Student: How does a small protein grip a site where an exposed strand edge, greasy side chains and charged groups lie side by side?

Tutor: It has to pair backbone hydrogen bonds, cover nonpolar surface and avoid burying unpartnered charges, all at once. That is the problem posed by our target, an Smr domain-containing protein from Gammaproteobacteria. Every structure and outcome we discuss is computed rather than measured.

Student: Here is the target: MNDNDIITYCKPGLQKKRFQKLKNGALKIHFEIDLHGKTLAEANDFLDMHIPSLLEKNCNCGLIIHGKGYNSGPGGPKLKSFVQSYLIEHKDTLGFHSASPKDGGTGALYVLFKKHKEEENEKSI

And here is the starting minibinder: NPFAILTEDSAIIYFPDGRIVILPATPIVRALLEEFRGRSGPGVAREFVAEYRRRLAEAERRAQ

This is the structural model for those sequences.
């Protein structure tokens, strides 16, 4: 995987229009996680620690910063590939796409997770 | 007002607009938390992150 590669994933069932908004950075970003400087093991533990609590708060759209190869520490280019695999394997992932230039470009990604069913009751108007 | 929970290696920052920013618990982040005390209103999270990234880039440049 190269530093300038776009990483992209749209799970079947995610509306195409909603994925385009995710891709363009048009969805509201509820969280931001910076993995800069972490080893793969540290990044895995960090995501496992924080993502569940974010989803419980219905913070289901976010920005994950994983870095580029020109700033490579031991985990540099491997972090990008690791985050991609982590999100593909996560049961709640609906899609992700490399961020727009203002949000870190190919050194970051937008991710969208499923909402919890309890949160749909908040729309009771 | 931003509210932060600090651990050994992480700062979990809750902003009034509902945004949650999770950063390494570095001196840069600790300084920004102090400087942003009492700050409120729209865009505070964006300002915080922009300043964090600016200082991080400056620190990396000086380390070269």
């Amino acid at each position: 995987m190269n530093d300038n590669d776009i990483i992209t994933y749209c799970k079947p069932g995610l509306q195409k229009k909603r994925f385009q908004k995710l891709k363009n950075g048009a969805l509201k970003i509820h969280f931001e996680i910076d993995l800069h400087g972490k080893t793969l093991a540290e990044a895995n533990d960090f995501l496992d620690m924080h993502i569940p609590s974010l989803l419980e708060k219905n913070c289901n759209c976010g920005l994950i910063i994983h870095g580029k190869g020109y700033n490579s520490g031991p985990g540099g280019p491997k972090l990008k590939s690791f985050v991609q695999s982590y999100l593909i394997e996560h049961k709640d992932t609906l899609g992700f796409h490399s961020a727009s230039p203002k949000d870190g470009g190919t050194g970051a990604l937008y991710v969208l997770f499923k909402k919890h069913k309890e949160e749909e009751n908040e729309k009771s108007i | 007002n931003p509210f932060a929970i600090l651990t050994e290696d992480s700062a979990i920052i809750y902003f009034p607009d509902g945004r949650i920013v999770i950063l390494p618990a570095t001196p840069i982040v600790r300084a920004l938390l102090e400087e942003f005390r009492g700050r409120s209103g729209p865009g505070v999270a964006r300002e915080f992150v922009a300043e964090y990234r600016r200082r991080l880039a400056e620190a990396e440049r000086r380390a070269q």

How do they meet?

Tutor: The binder's third strand pairs with the target's backbone, through Ile20 to target His30 and Glu32, and through Ile22 to target Glu32 and Asp34. Its second strand rests on a target helix, and its second helix reaches target Glu32, Asp34 and His36.

Student: The first trial swaps two binder residues, Ile22Lys + Pro24Ser. What happens?

Tutor: Predicted affinity is lower, and no reliable pose emerges. Ile22 normally nestles against target Ile33, Phe46 and His50, while Pro24 only grazes target Asp34 and His36. A charge in that largely nonpolar patch is the likelier culprit.

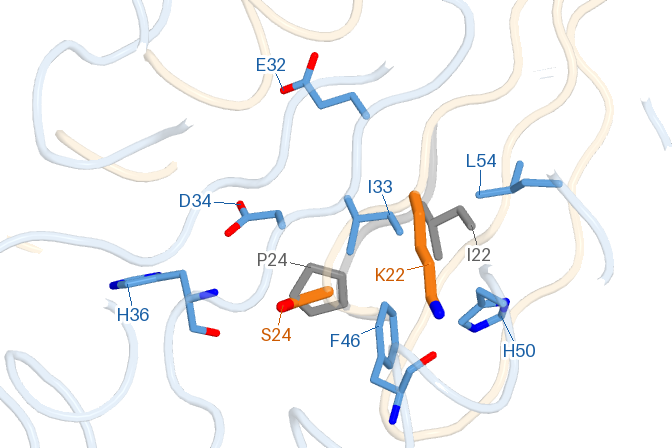
Ile22Lys + Pro24Ser overlaid on the earlier pose near target Ile33, Asp34 and Phe46, with old side chains gray, new ones orange and target residues blue. In every panel, a dashed line is a polar contact in that particular model; some don't hold up in repeat predictions, and the text doesn't count them.

Student: What about Ile12Arg + Ile22Pro + Arg53Lys?

Tutor: The modelled interface deteriorates sharply, with no dependable placement. Proline lacks the backbone NH used in strand pairing, and arginine puts a charge where Ile12 leans on target His50. Lysine also alters a salt bridge partner of target Glu32, so blame is hard to assign.

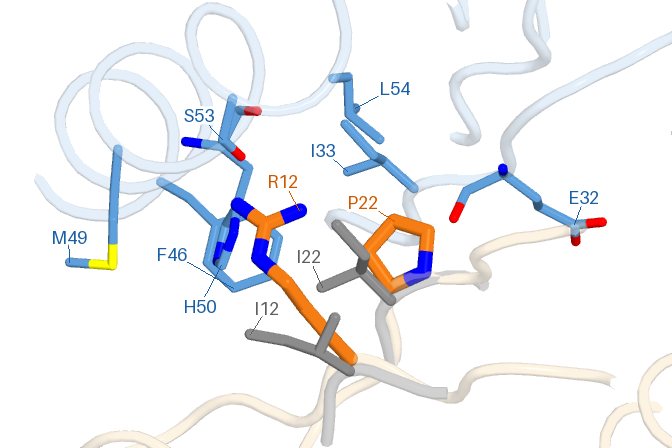
Ile22Pro and Ile12Arg overlaid on the earlier pose, with target Glu32, Phe46 and His50.

Student: And Leu23Val + Arg53Met?

Tutor: Predicted affinity is about the same, so we keep the starting design. Met53 gives up the salt bridge to target Glu32, but binder Val23 and Tyr52 now press against target Asp34, and binder Tyr14 hydrogen-bonds to target Lys57. These gains may offset the loss.

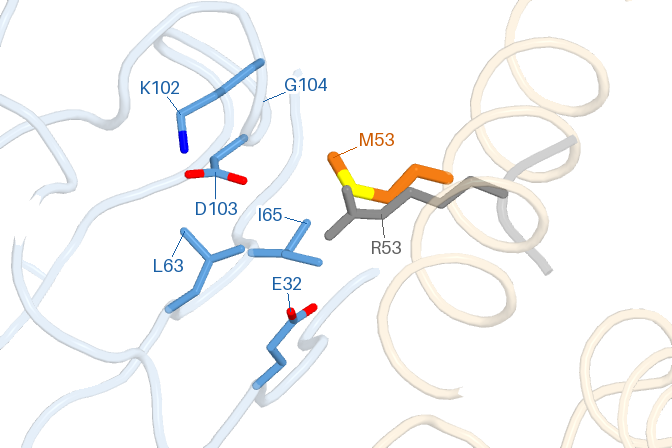
Arg53Met with target Glu32, Leu63 and Ile65.

Student: How does Ile12Val + Arg19Glu fare?

Tutor: It underperforms in silico and its pose is uncertain. Binder Arg19, on the third strand, touches target Ile29 and forms a salt bridge with target Glu32, which glutamate would probably repel. Valine also offers target His50 less surface.

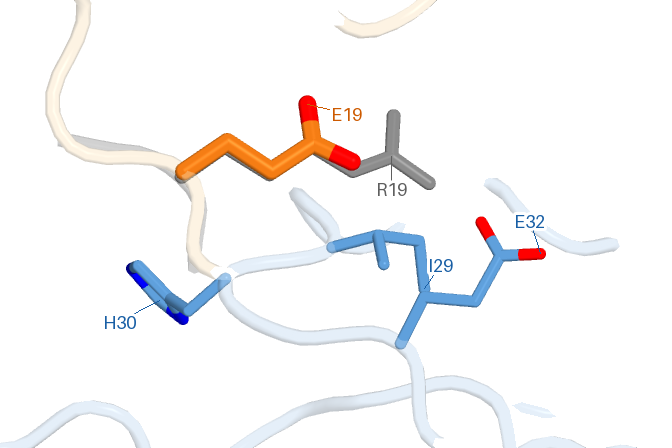
Arg19Glu with target Ile29, His30 and Glu32.

Student: Next is Ile12Phe + Ile22Lys + Pro24Glu.

Tutor: The predicted effect is strongly negative, with no trustworthy pose. Lysine again replaces the isoleucine facing target Phe46. Phenylalanine might also crowd target His50, and glutamate brings a like charge toward target Asp34.

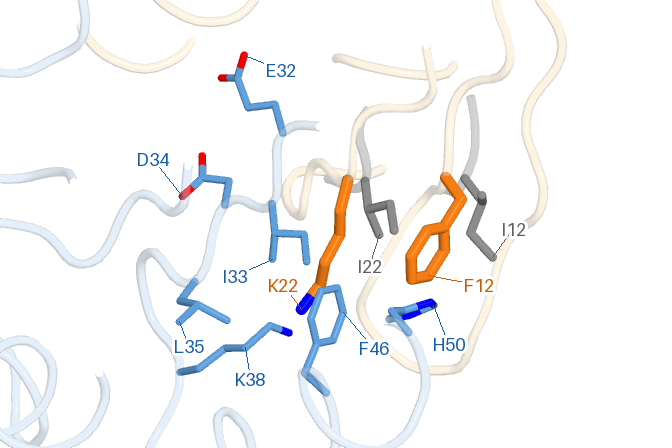
Ile22Lys and Ile12Phe overlaid on the earlier pose, with target Ile33, Phe46 and His50.

Student: What does Asp17Glu + Ile22Leu do?

Tutor: It performs about equally in silico and is not adopted. Leu22 preserves the backbone bonds and packing, and also reaches target Leu54, suggesting that a similar hydrophobic side chain fits. Loop position 17 merely brushes target Lys28 either way.

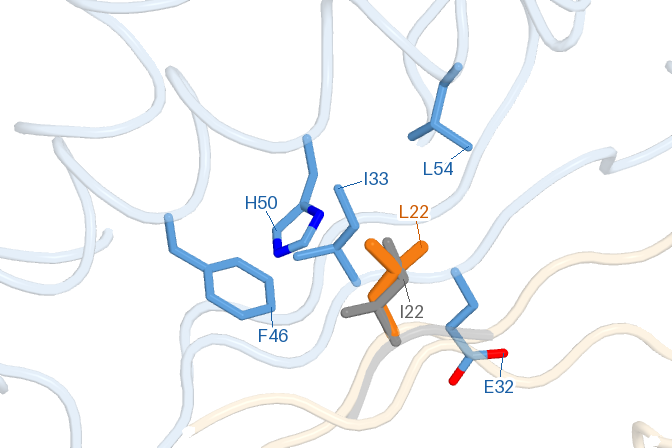
Ile22Leu with target Ile33, Phe46, His50 and Leu54.

Student: And Arg19Asn + Arg53Ser + Glu60Gln?

Tutor: That is predicted to diminish binding greatly, leaving no credible pose. Both arginines that pair with target Glu32 become short and neutral, plausibly leaving that acid without a partner. Binder Glu60 has only glancing contacts to lose, with target His36 and Asn71.

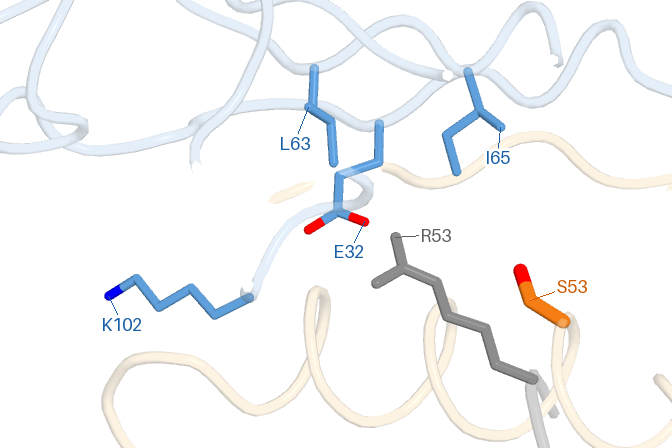
Arg53Ser with target Glu32, Leu63 and Ile65.

Student: What of Ile22Asn + Arg53Lys + Glu60Tyr?

Tutor: Predicted affinity is far lower, and the placement is unresolved. Asparagine is near isoleucine in size, but its amide wants hydrogen bonds that target Ile33 and Phe46 are poorly suited to supply. The two helix swaps could contribute too.

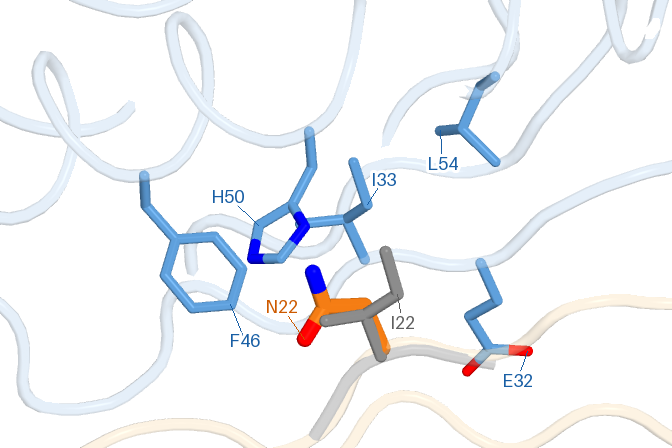
Ile22Asn overlaid on the earlier pose, with target Ile33, Phe46 and His50.

Student: How about Ile28Leu + Tyr52Asn?

Tutor: The modelled interface improves greatly, making this the best design so far. The contacts do not explain why. Binder position 28, in the first helix, has no lasting target contact before or after. Asn52 loses tyrosine's hydrogen bond to target Asp34, and binder Arg19 stops packing against target Ile29. An effect on the binder's own fold is conceivable.

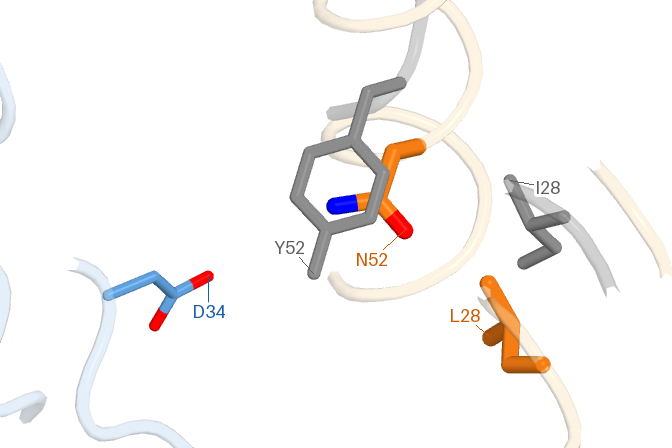
Tyr52Asn and Ile28Leu, with target Asp34.

Student: Building on that, Ile12Leu + Glu60Leu?

Tutor: It underperforms badly in silico. Leu12 still rests on target His50, while Leu60 lies against target Asp34 instead of skimming target His36 and Asn71. A greasy group may shield that carboxylate from water, though the changed shape at 12 could also matter.

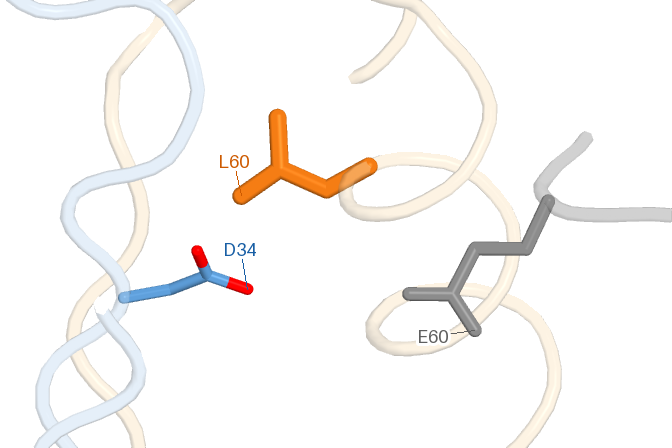
Glu60Leu with target Asp34, the old binder overlaid on the new pose.

Student: What follows from Asp9Thr + Gly43Asn + Asn52Tyr?

Tutor: This is predicted to boost binding, and it becomes the best design so far. The restored Tyr52 both hydrogen-bonds to and packs against target Asp34. Thr9, in a loop, lightly touches target Phe46 and Met49 as aspartate did, and now Lys38 too. Asn43, in the second helix, makes no stable target contact. Tyrosine is a tempting explanation, but the earlier gain came with its removal, and no swap is isolated.

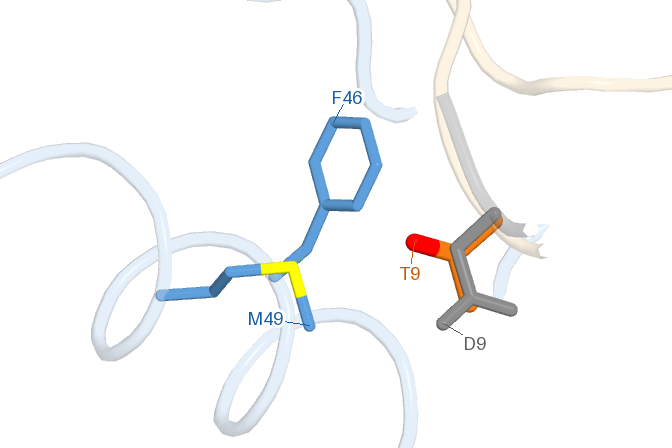
Asp9Thr with target Phe46 and Met49.

Student: Then Arg19Ile + Tyr52His + Arg53Lys?

Tutor: The modelled interface deteriorates severely. Ile19 keeps the packing that Arg19 now makes on target His30, but both salt bridges to target Glu32 vanish, even with lysine retaining a charge. His52 also loses hold of target Asp34. Leaving both acids unattended probably costs a lot.

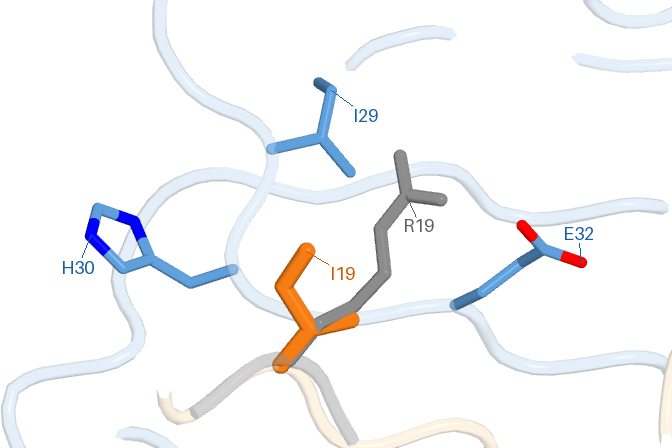
Arg19Ile with target Ile29, His30 and Glu32.

Student: And Leu23Thr + Leu56Asn?

Tutor: Predicted affinity is much lower. Binder Leu23 packs against target Asp34, and Leu56, from the second helix, against target His36. Their smaller, polar replacements make only faint contacts, which suggests that nonpolar bulk is useful even beside polar residues.

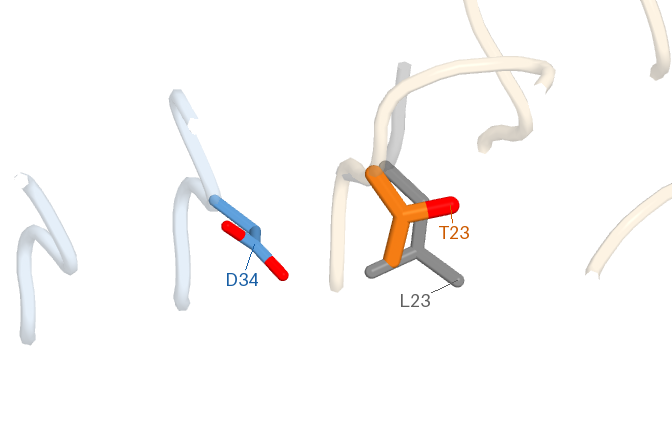
Leu23Thr with target Asp34.

Student: What about Tyr52Phe + Gln64Met?

Tutor: The predicted effect is roughly neutral, so neither swap is carried forward. Lacking the hydroxyl, Phe52 leaves target Asp34 and settles against target His36, so that hydrogen bond seems dispensable. At the binder's tail, methionine lies on target Tyr70 just as glutamine does.

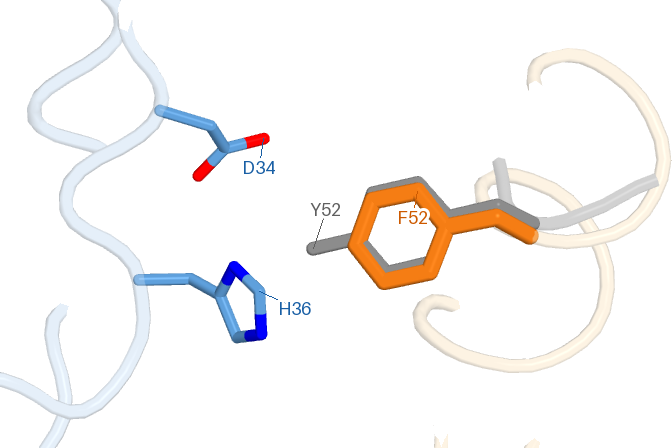
Tyr52Phe with target Asp34 and His36.

Student: How does Asp17Phe + Ile22Arg + Leu23Lys do?

Tutor: It is predicted to diminish binding drastically, and no convincing pose remains. Two long, charged side chains replace those packed against the target's nonpolar patch and Asp34, probably disrupting the paired strand. Asp17 has only a slight contact with target Lys28 to lose.

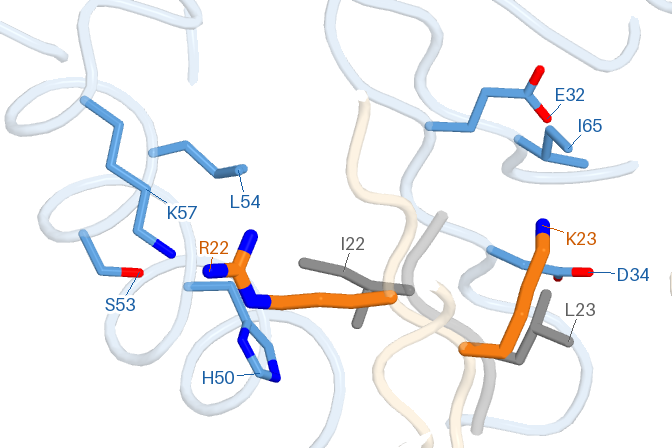
Ile22Arg and Leu23Lys overlaid on the earlier pose, with target Asp34, His50 and Leu54.

Student: And Ile12Glu + Ile22His?

Tutor: The predicted effect is heavily negative, again without a reliable pose. Both isoleucines lean on target His50, and Ile22 also meets target Ile33, Phe46 and Leu54. An acid and a polar ring presumably cover that surface poorly.

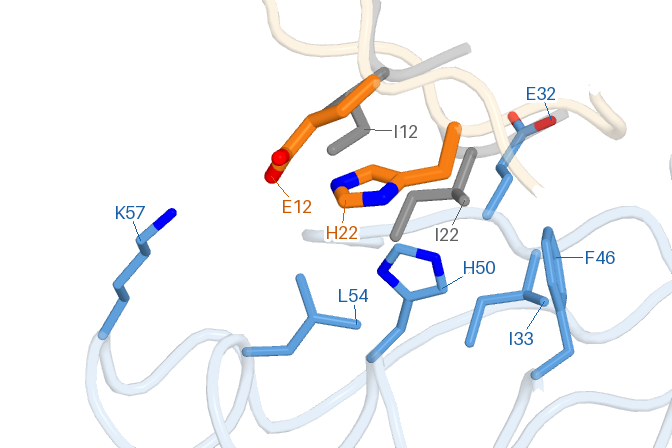
Ile22His and Ile12Glu overlaid on the earlier pose, with target Phe46, His50 and Leu54.

Student: What does Glu60Asp + Arg62Glu bring?

Tutor: Predicted affinity is essentially unchanged, and the best design so far stands. Binder Glu60 by now packs against target His36 and Asn71, which the shorter aspartate only grazes, apparently at little cost. Position 62 has no persistent target contact with either charge.

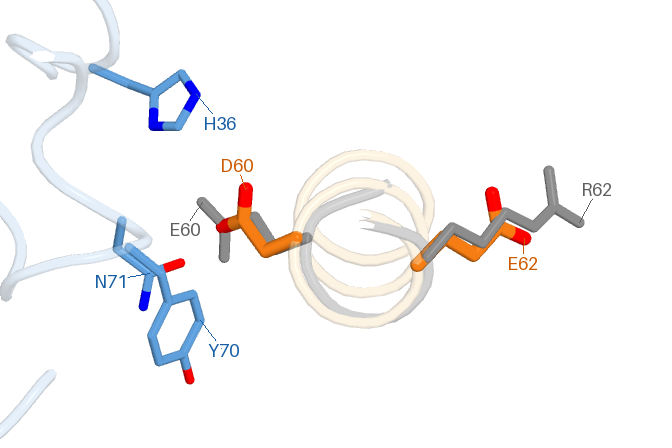
Glu60Asp and Arg62Glu, with target His36, Tyr70 and Asn71.

Student: Which design is best overall?

Tutor: The one carrying Asp9Thr + Ile28Leu + Gly43Asn, with Tyr52 restored. It far outperforms the start in silico and has a confidently predicted interface, although none of those three residues makes a firm target contact.

Its sequence is: NPFAILTETSAIIYFPDGRIVILPATPLVRALLEEFRGRSGPNVAREFVAEYRRRLAEAERRAQ

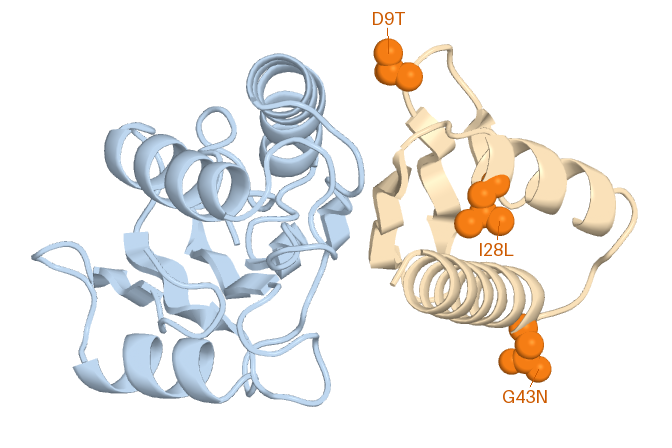
The whole final complex, with the target pale blue, the binder pale orange and side chains that differ from the start as orange spheres.

Student: So what does this target want from a binder?

Tutor: The predictions favor a strand that pairs with target His30, Glu32 and Asp34 through binder positions 20 and 22. They favor isoleucine or leucine at 22, facing target Ile33, Phe46, His50 and Leu54, and isoleucine at 12, against target His50. Nonpolar side chains at 23 and 56 suit target Asp34 and His36. Arginines at 19 and 53 complement target Glu32, though the one at 53 can be spared in some settings. Position 52 accepts tyrosine, phenylalanine or asparagine, and 60 either acid.

They disfavor charged or polar residues or proline at 22, an acid at 19, losing both salt bridges, and small polar groups at 23 and 56 together. Since every trial combines swaps, each preference remains an inference.